Target: AraC-type arabinose-binding/dimerisation domain-containing protein, from Loigolactobacillus.

Target sequence: MKILLANDRLDTQAEPLLKEKKQVITHLHLAGQTVIPMQKSAMTVTVVPVHGRVVFATANDKTEIYPGKVVVMLPNEAHRLEALEDSDVIMIHYKLAE

Starting binder design, the first reference: DEDVDIRDIYILLLEFALQVTRGISRRELRRMKRRFERAIREARENGDDDDDDREEIRNLEEFFENILRLYEEVRRQNQ

Backbone model:
Amino acid sequence: MKILLANDRLDTQAEPLLKEKKQVITHLHLAGQTVIPMQKSAMTVTVVPVHGRVVFATANDKTEIYPGKVVVMLPNEAHRLEALEDSDVIMIHYKLAE
Amino acid sequence: DEDVDIRDIYILLLEFALQVTRGISRRELRRMKRRFERAIREARENGDDDDDDREEIRNLEEFFENILRLYEEVRRQNQ
Repeated sequence: MKILLANDRLDTQAEPLLKEKKQVITHLHLAGQTVIPMQKSAMTVTVVPVHGRVVFATANDKTEIYPGKVVVMLPNEAHRLEALEDSDVIMIHYKLAE
Repeated sequence: DEDVDIRDIYILLLEFALQVTRGISRRELRRMKRRFERAIREARENGDDDDDDREEIRNLEEFFENILRLYEEVRRQNQ
């Protein structure tokens, strides 16, 4: 069992929590109005908001996410984030078995 | 001493995006660009001929281009 703790005292930062070949877990602390511009990954990406409210956008869809509302993106789905208020999200990049 | 890997570049780009949103100078942007170009070159030199690695490097290059566009957008809004 591995236990990973996100730092709750970060001022806007990307904090690596786990960095392995098949899985990367990153904590993003986003001040309100922060934009993470369009990006994509060859991995599957799960985004778990743990505090605040973030606009999550793909090429075709746009939604607000907040604690309890999780998004999953398939490989190479482009996505963008914009924090509506101070927010924290856990981003999990991982490879699924074929 | 350790080789730069693709995951380190991704985290670097996340930090760049956060800094650009808050406002940075043109000199800081040029430094970011040099750091990114060096990291990508090193990752290409040390990488295997793995298709996944080549695809991720391309994705990182596109992400950096979008960070540059964000910089121009933030600059324009502050004029």

The structures and the changes in binding described here are all computed, by a model that scores predicted interfaces, and none has been measured.

## R7L, L14A and E55P

Q: Is binding to the target preserved in the variant carrying R7L, L14A and E55P together?

A: No, it's predicted to be greatly reduced, so the starting design remains the reference. In the reference, R7 on helix 1 lies against target K19, E20 and V24 and hydrogen-bonds to the backbone of E20. L7 keeps V24 and reaches target M43 and H93, but loses the rest. L14, also on helix 1, covers target A14 and L28, while the smaller A14 of the binder only grazes L28. On helix 3, E55 contacts target A42 and hydrogen-bonds to N76; P55 does neither. Proline also tends to disrupt helices, which may contribute, but the three substitutions can't be separated here.

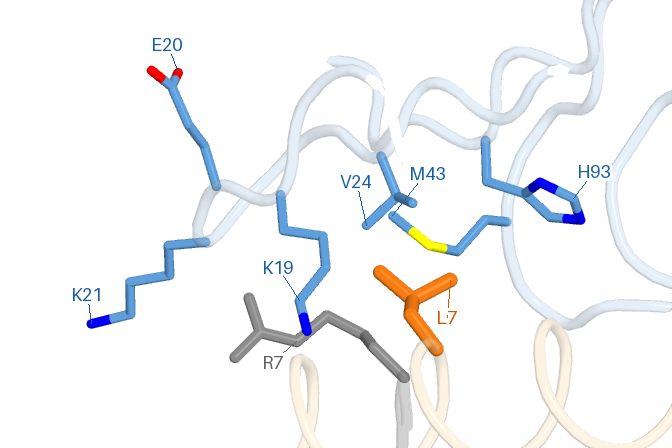
Close-up of R7L, with the old side chain gray, the new one orange and the target's residues blue, among them K19, E20, V24, M43 and H93. These views use one predicted model apiece and draw its polar contacts as dashes; the discussion ignores those that don't recur across predictions.

## L70I

Q: Could you please describe how the L70I variant fares against the target compared with the reference?

A: It is predicted to fare worse, and the reference stays. L70 sits on helix 3 and packs against target V35 and P37. I70 is just as greasy but keeps only P37. The likely reason is shape: isoleucine branches closer to the backbone, and here it no longer covers V35.

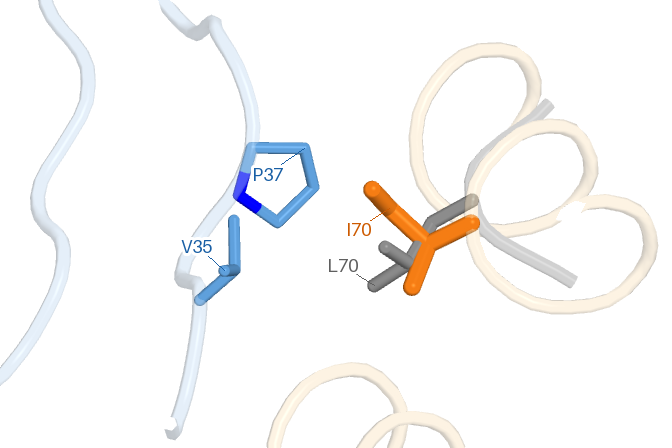
Close-up of L70I beside target V35 and P37.

## D52I

Q: Is this binder improved by D52I?

A: It appears not; the model sees practically no change, and the reference is kept. D52, on helix 3, forms a salt bridge with target K95. I52 cannot, and makes only slight contact with target A42. The lost charge pair seems to be worth little, perhaps because surface salt bridges are partly paid for by giving up water.

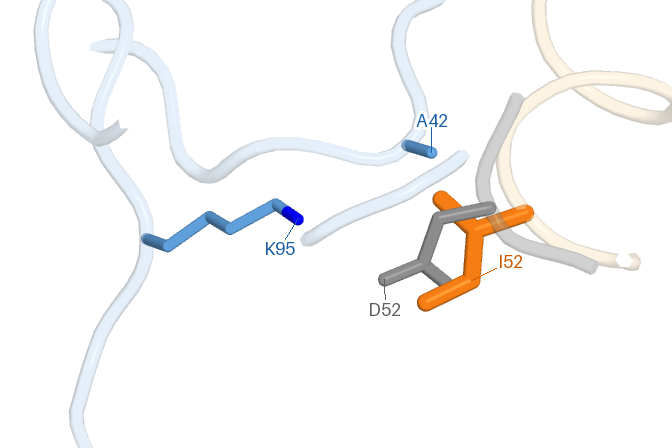
Close-up of D52I beside target A42 and K95.

## E15R

Q: Is binding to the target preserved in the E15R variant?

A: Preserved and improved, according to the prediction, so the design with R15 becomes the new reference. Residue 15 is on helix 1. E15 hydrogen-bonds to the backbone of target A14 and packs on that residue; R15 keeps the hydrogen bond but not the packing. The contacts therefore don't show a gain. Charge may: the target has an acid of its own, E15, right after A14, and the substitution removes a like charge from the binder's side.

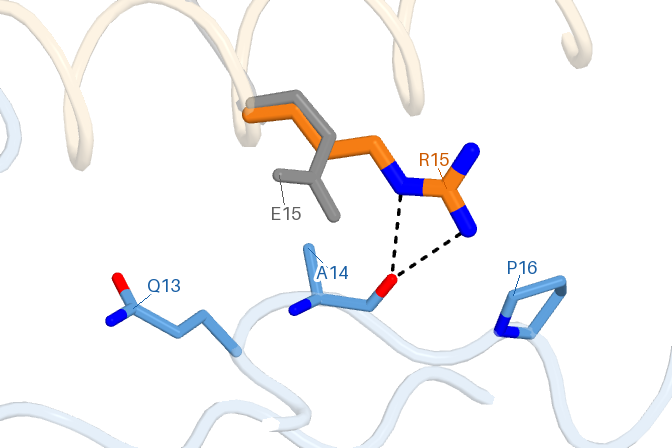
Close-up of E15R beside target Q13, A14 and P16.

## E62M

Q: Could you please describe how the E62M variant fares against the target compared with the reference?

A: It is expected to fare about equally, and the reference is unchanged. E62, on helix 3, makes only slight contact with target K40 in this reference. M62 lies more fully against K40, but gives up the negative charge that suits a lysine. These two effects may roughly cancel.

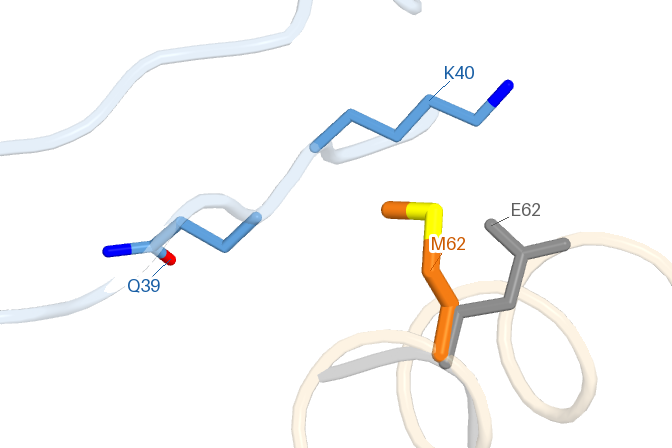
Close-up of E62M beside target Q39 and K40.

## I11Y

Q: Is this binder improved by I11Y?

A: It appears not; predicted binding stays about where it is, and I11 is retained in the reference. I11, on helix 1, packs on target P16 and T26. Y11 holds both, adds K19 and V24, and hydrogen-bonds to T26. More contacts bring no predicted gain, possibly because the compact isoleucine already suits this spot.

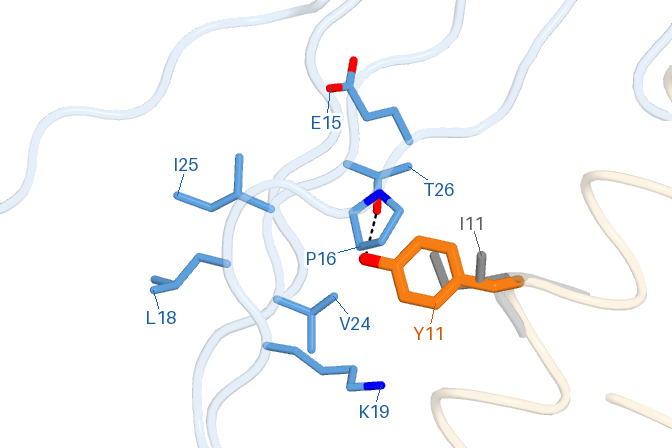
Close-up of I11Y beside target P16, K19, V24 and T26.

## D48K

Q: Is binding to the target preserved in the D48K variant?

A: Yes, the prediction has it essentially preserved, with no reason to replace the reference. D48 is in a loop and has no lasting contact with the target, and neither does K48. Even a reversal of charge appears to matter little at this distance.

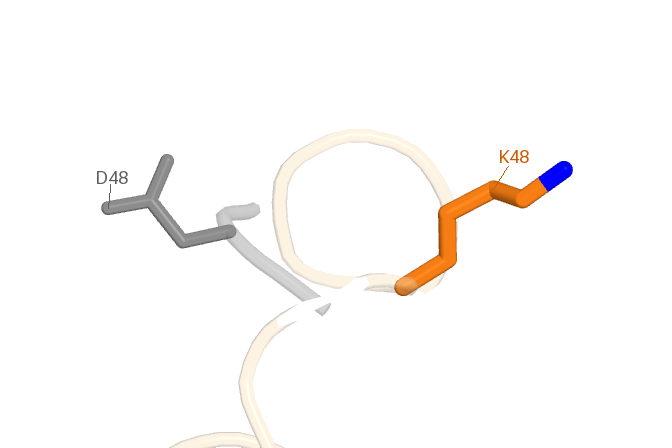
Close-up of D48K, with the old binder laid onto the new pose and no target residue close enough to be drawn.

## L70H

Q: Could you please describe how the L70H variant fares against the target compared with the reference?

A: It is predicted to fare about equally, and the reference still carries L70. On helix 3, H70 keeps the packing on both target V35 and P37, although the binder's neighbouring N66 loses its packing on P37. Unlike I70, which gives up V35, the histidine ring is seemingly large enough to cover both residues.

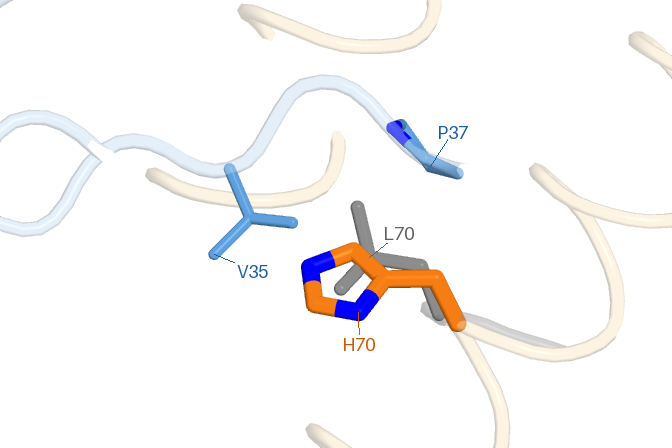
Close-up of L70H beside target V35 and P37.

## F63Q

Q: Is this binder improved by F63Q?

A: It appears not; computed binding worsens greatly, and the reference keeps F63. This helix 3 residue packs on target I36, P37 and Q39. Q63 holds on to Q39, with a hydrogen bond, but leaves I36 and P37. Y10 of the binder also loses its hydrogen bond to Q39 and its packing there, while L14 picks up I36. The probable cause is that a polar side chain cannot replace a large aromatic one on a greasy patch.

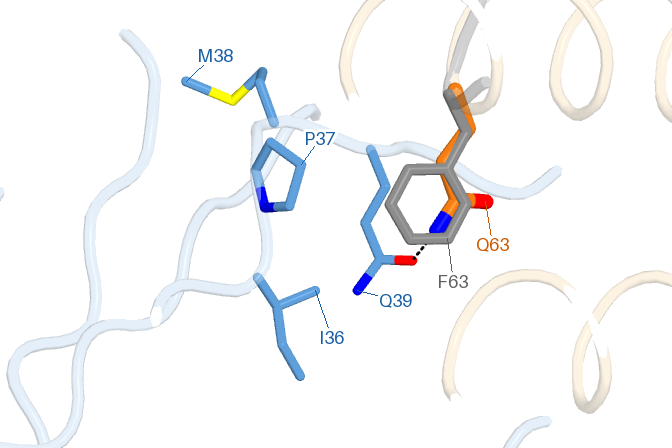
Close-up of F63Q beside target I36, P37, M38 and Q39.

## R7W

Q: Is binding to the target preserved in the R7W variant?

A: Preserved and improved, in the model's view, and W7 joins R15 in the new reference. On helix 1, R7 packs on target K19 and V24 and hydrogen-bonds to the backbone of E20. W7 gives up that bond, keeps K19 and V24, and adds M43 and H93. The binder's D5 also gains a salt bridge with K19. A broad aromatic surface plausibly suits this mixed patch better than arginine does.

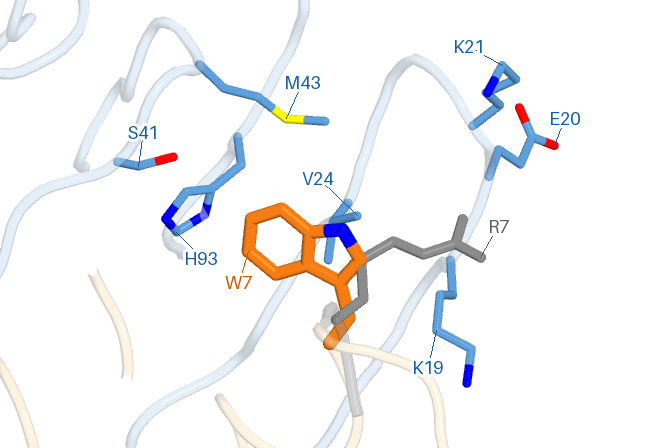
Close-up of R7W beside target K19, E20, V24, M43 and H93.

## R22K

Q: Could you please describe how the R22K variant fares against the target compared with the reference?

A: It is predicted to fare about equally, so R22 stays in the reference. R22, on helix 1, only brushes target Q13, and K22 has no steady contact at all. The charge is the same and there is little contact to lose, which fits the flat result.

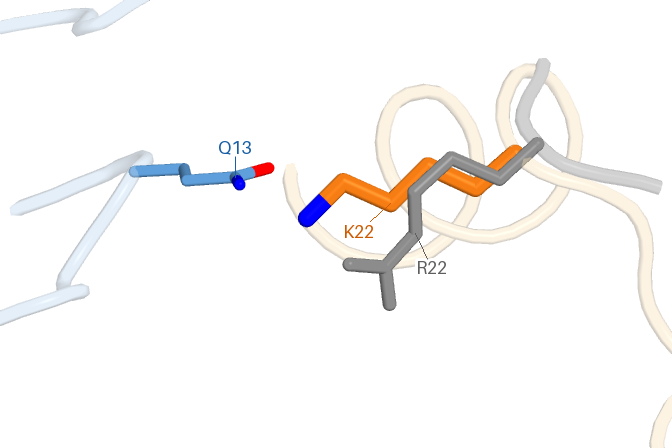
Close-up of R22K beside target Q13.

## D48G

Q: Is this binder improved by D48G?

A: It appears not; no real change is predicted, and the reference stands. As with D48K, this loop position has no steady contact with the target before or after the substitution. Removing the side chain altogether seems to cost the interface nothing.

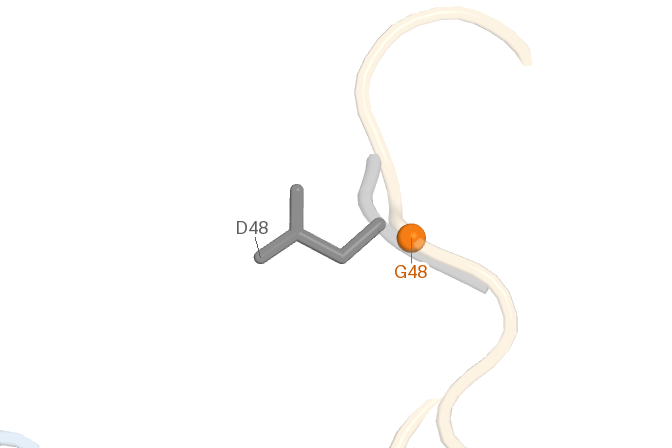
Close-up of D48G, where no target residue is close enough to be drawn.

## Y10H, E55K and E56L

Q: Is binding to the target preserved in the variant carrying Y10H, E55K and E56L together?

A: No, the prediction is a large reduction, and the reference is not replaced. On helix 1, Y10 packs on target Q39 and H93 and hydrogen-bonds to Q39; H10 keeps only the hydrogen bond. On helix 3, E55 loses its packing on target A42 and its hydrogen bond to N76 when it becomes K55. Next to it, E56 hydrogen-bonds to S41 and to the backbone of A42, whereas L56 merely grazes A42. Leucine cannot make such side-chain hydrogen bonds, but how the damage divides among the three is unknown.

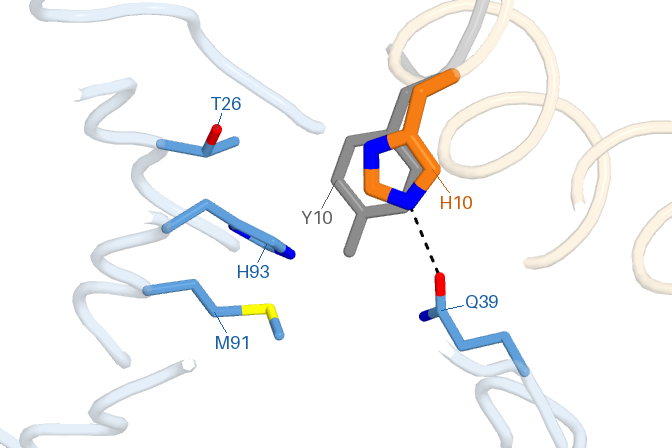
Close-up of Y10H beside target T26, Q39, M91 and H93.

## R26E

Q: Could you please describe how the R26E variant fares against the target compared with the reference?

A: It is expected to fare about equally, and R26 remains in the reference. This helix 2 residue has no steady contact with the target, and E26 has none either. Its distance from the target probably explains why reversing the charge has so little effect.

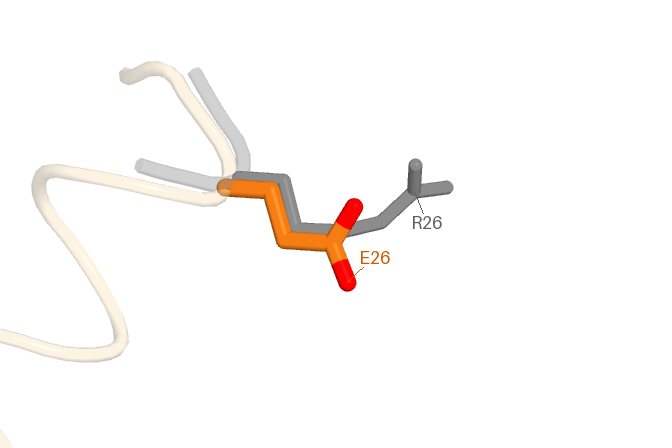
Close-up of R26E, where no target residue is close enough to be drawn.

## R15Y, E62R and F63W

Q: Is this binder improved by R15Y, E62R and F63W together?

A: It appears not; predicted binding worsens greatly, and the reference is kept. On helix 1, Y15 loses the hydrogen bond that R15 makes to the backbone of target A14. On helix 3, E62 pairs with target K40 in this reference, whereas R62 places a like charge near it. W63 keeps F63's packing on target I36, P37 and Q39 and adds a hydrogen bond to the backbone of P37. Elsewhere, Y10 loses Q39 and I11 loses T26. Repulsion at K40 may contribute, but no single substitution can be blamed.

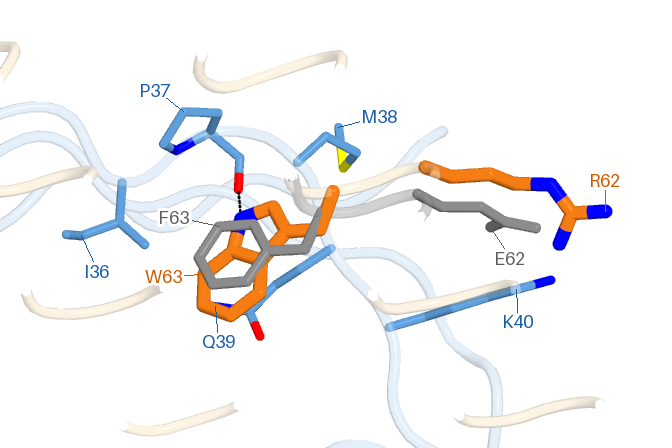
Close-up of F63W and E62R beside target I36, P37, M38, Q39 and K40.

## L18I, T21S and A43V

Q: Is binding to the target preserved in the variant carrying L18I, T21S and A43V together?

A: Preserved and improved, by the model's estimate, and all three substitutions enter the new reference. On helix 1, L18 packs on target Q13 and I36; I18 keeps Q13 and trades I36 for L30 and T34. S21 holds T21's contacts, packing on T34 and hydrogen-bonding to the backbone of V35. V43, on helix 2, has no steady target contact, and nor does A43. The shift at residue 18 is the only visible change among these contacts, but that does not prove it is the source of the gain.

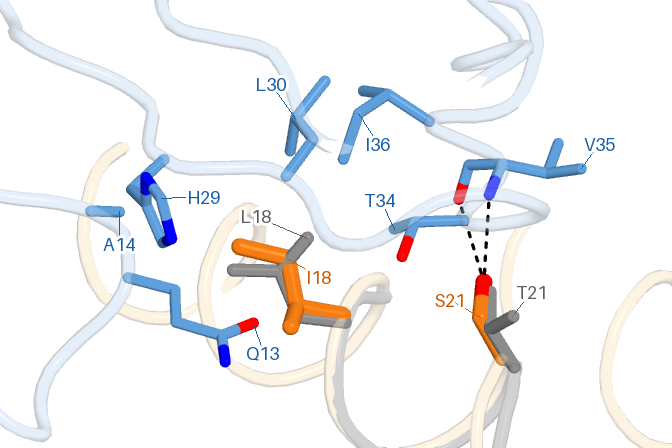
Close-up of L18I and T21S beside target Q13, L30, T34, V35 and I36.

## I67K

Q: Could you please describe how the I67K variant fares against the target compared with the reference?

A: It is predicted to fare far worse, and the reference keeps I67. Both I67 and K67, on helix 3, pack on target P37, so the contacts don't explain the drop. A likely reason is that lysine's charge is costly to place where a greasy side chain sits.

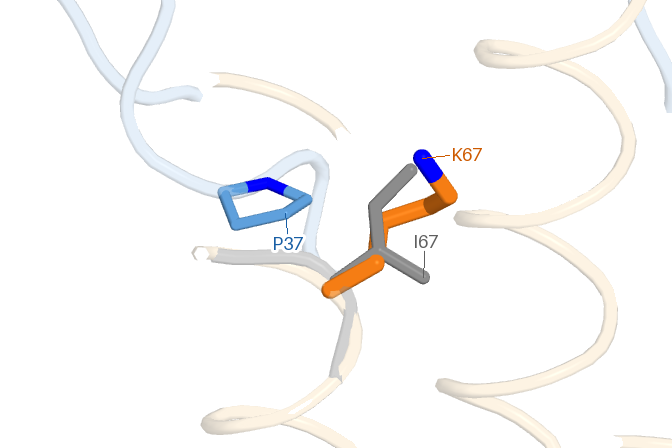
Close-up of I67K beside target P37.

## D8E

Q: Is this binder improved by D8E?

A: It appears not; the prediction hardly moves, and D8 is retained in the reference. On helix 1, both D8 and the longer E8 form a salt bridge with target K19. I11 of the binder loses its packing on P16, with no clear cost. Keeping the same charge probably accounts for the similar result.

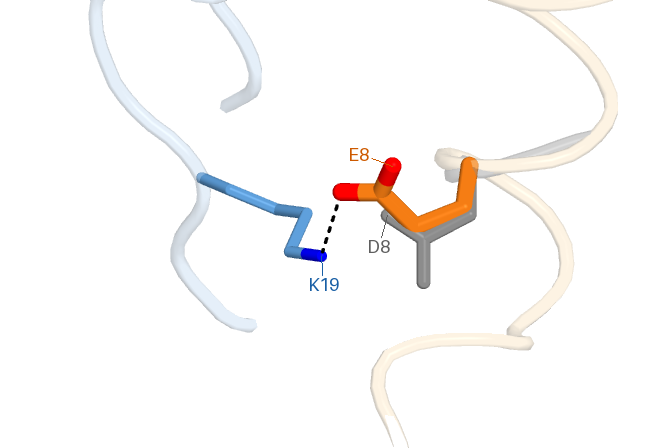
Close-up of D8E beside target K19.

## R15Q

Q: Is binding to the target preserved in the R15Q variant?

A: Yes, essentially preserved as far as the model can tell, so the reference keeps R15. Q15 makes the same hydrogen bond to the backbone of target A14 from helix 1. A positive charge therefore seems unnecessary here, which fits the idea that the earlier gain at this position came from removing the acid.

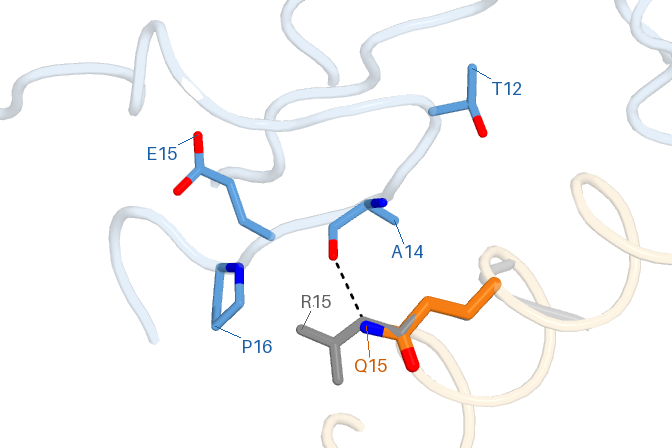
Close-up of R15Q beside target T12, A14, E15 and P16.

## The best design

Q: Which design is the overall best?

A: It is the reference carrying R7W, E15R, L18I, T21S and A43V, predicted to bind far better than the starting design.

Final design: DEDVDIWDIYILLLRFAIQVSRGISRRELRRMKRRFERAIREVRENGDDDDDDREEIRNLEEFFENILRLYEEVRRQNQ

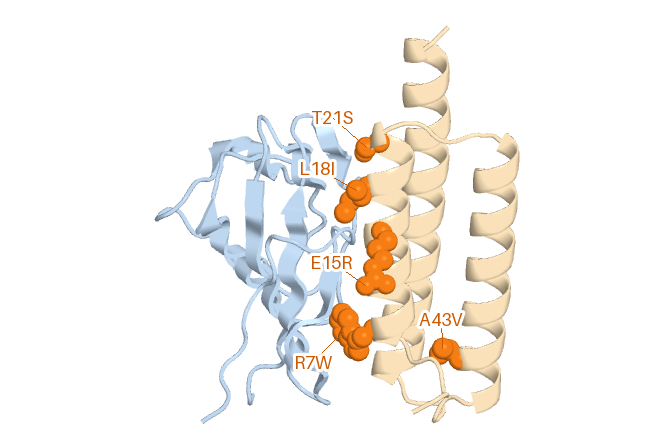
The whole final complex, with the target pale blue, the binder pale orange and the side chains that differ from the start as orange spheres.

## What this target wants from a binder

Q: Which positions carry the interface, and what does each need?

A: The predictions favor a greasy core on helix 3. F63 covers target I36, P37 and Q39, and glutamine is a poor substitute; tryptophan is untested on its own. I67 should stay uncharged. At residue 70, leucine or histidine covers both V35 and P37, while isoleucine does less well.

On helix 1, the predictions favor tryptophan at residue 7, against K19, V24, M43 and H93. Residue 15 does better with arginine or glutamine than with glutamate, and residue 8 can be either acid, facing K19. Isoleucine at 18 and serine at 21 belong to a favorable set, but their separate shares are unknown.

Q: What is best avoided, and where is there freedom?

A: It looks unwise to disturb Y10, L14, E55 and E56 together with other contacts, though their individual weights remain unresolved. An arginine at 62 faces K40 with a like charge and appears only in a poor combination, while methionine is tolerated. The salt bridge from D52 to K95 seems dispensable, and residues 22, 26 and 48 tolerate the changes tried. Extra contacts alone are no guarantee, as I11Y shows: the predictions favor side chains that match the greasy or charged character of the surface they meet.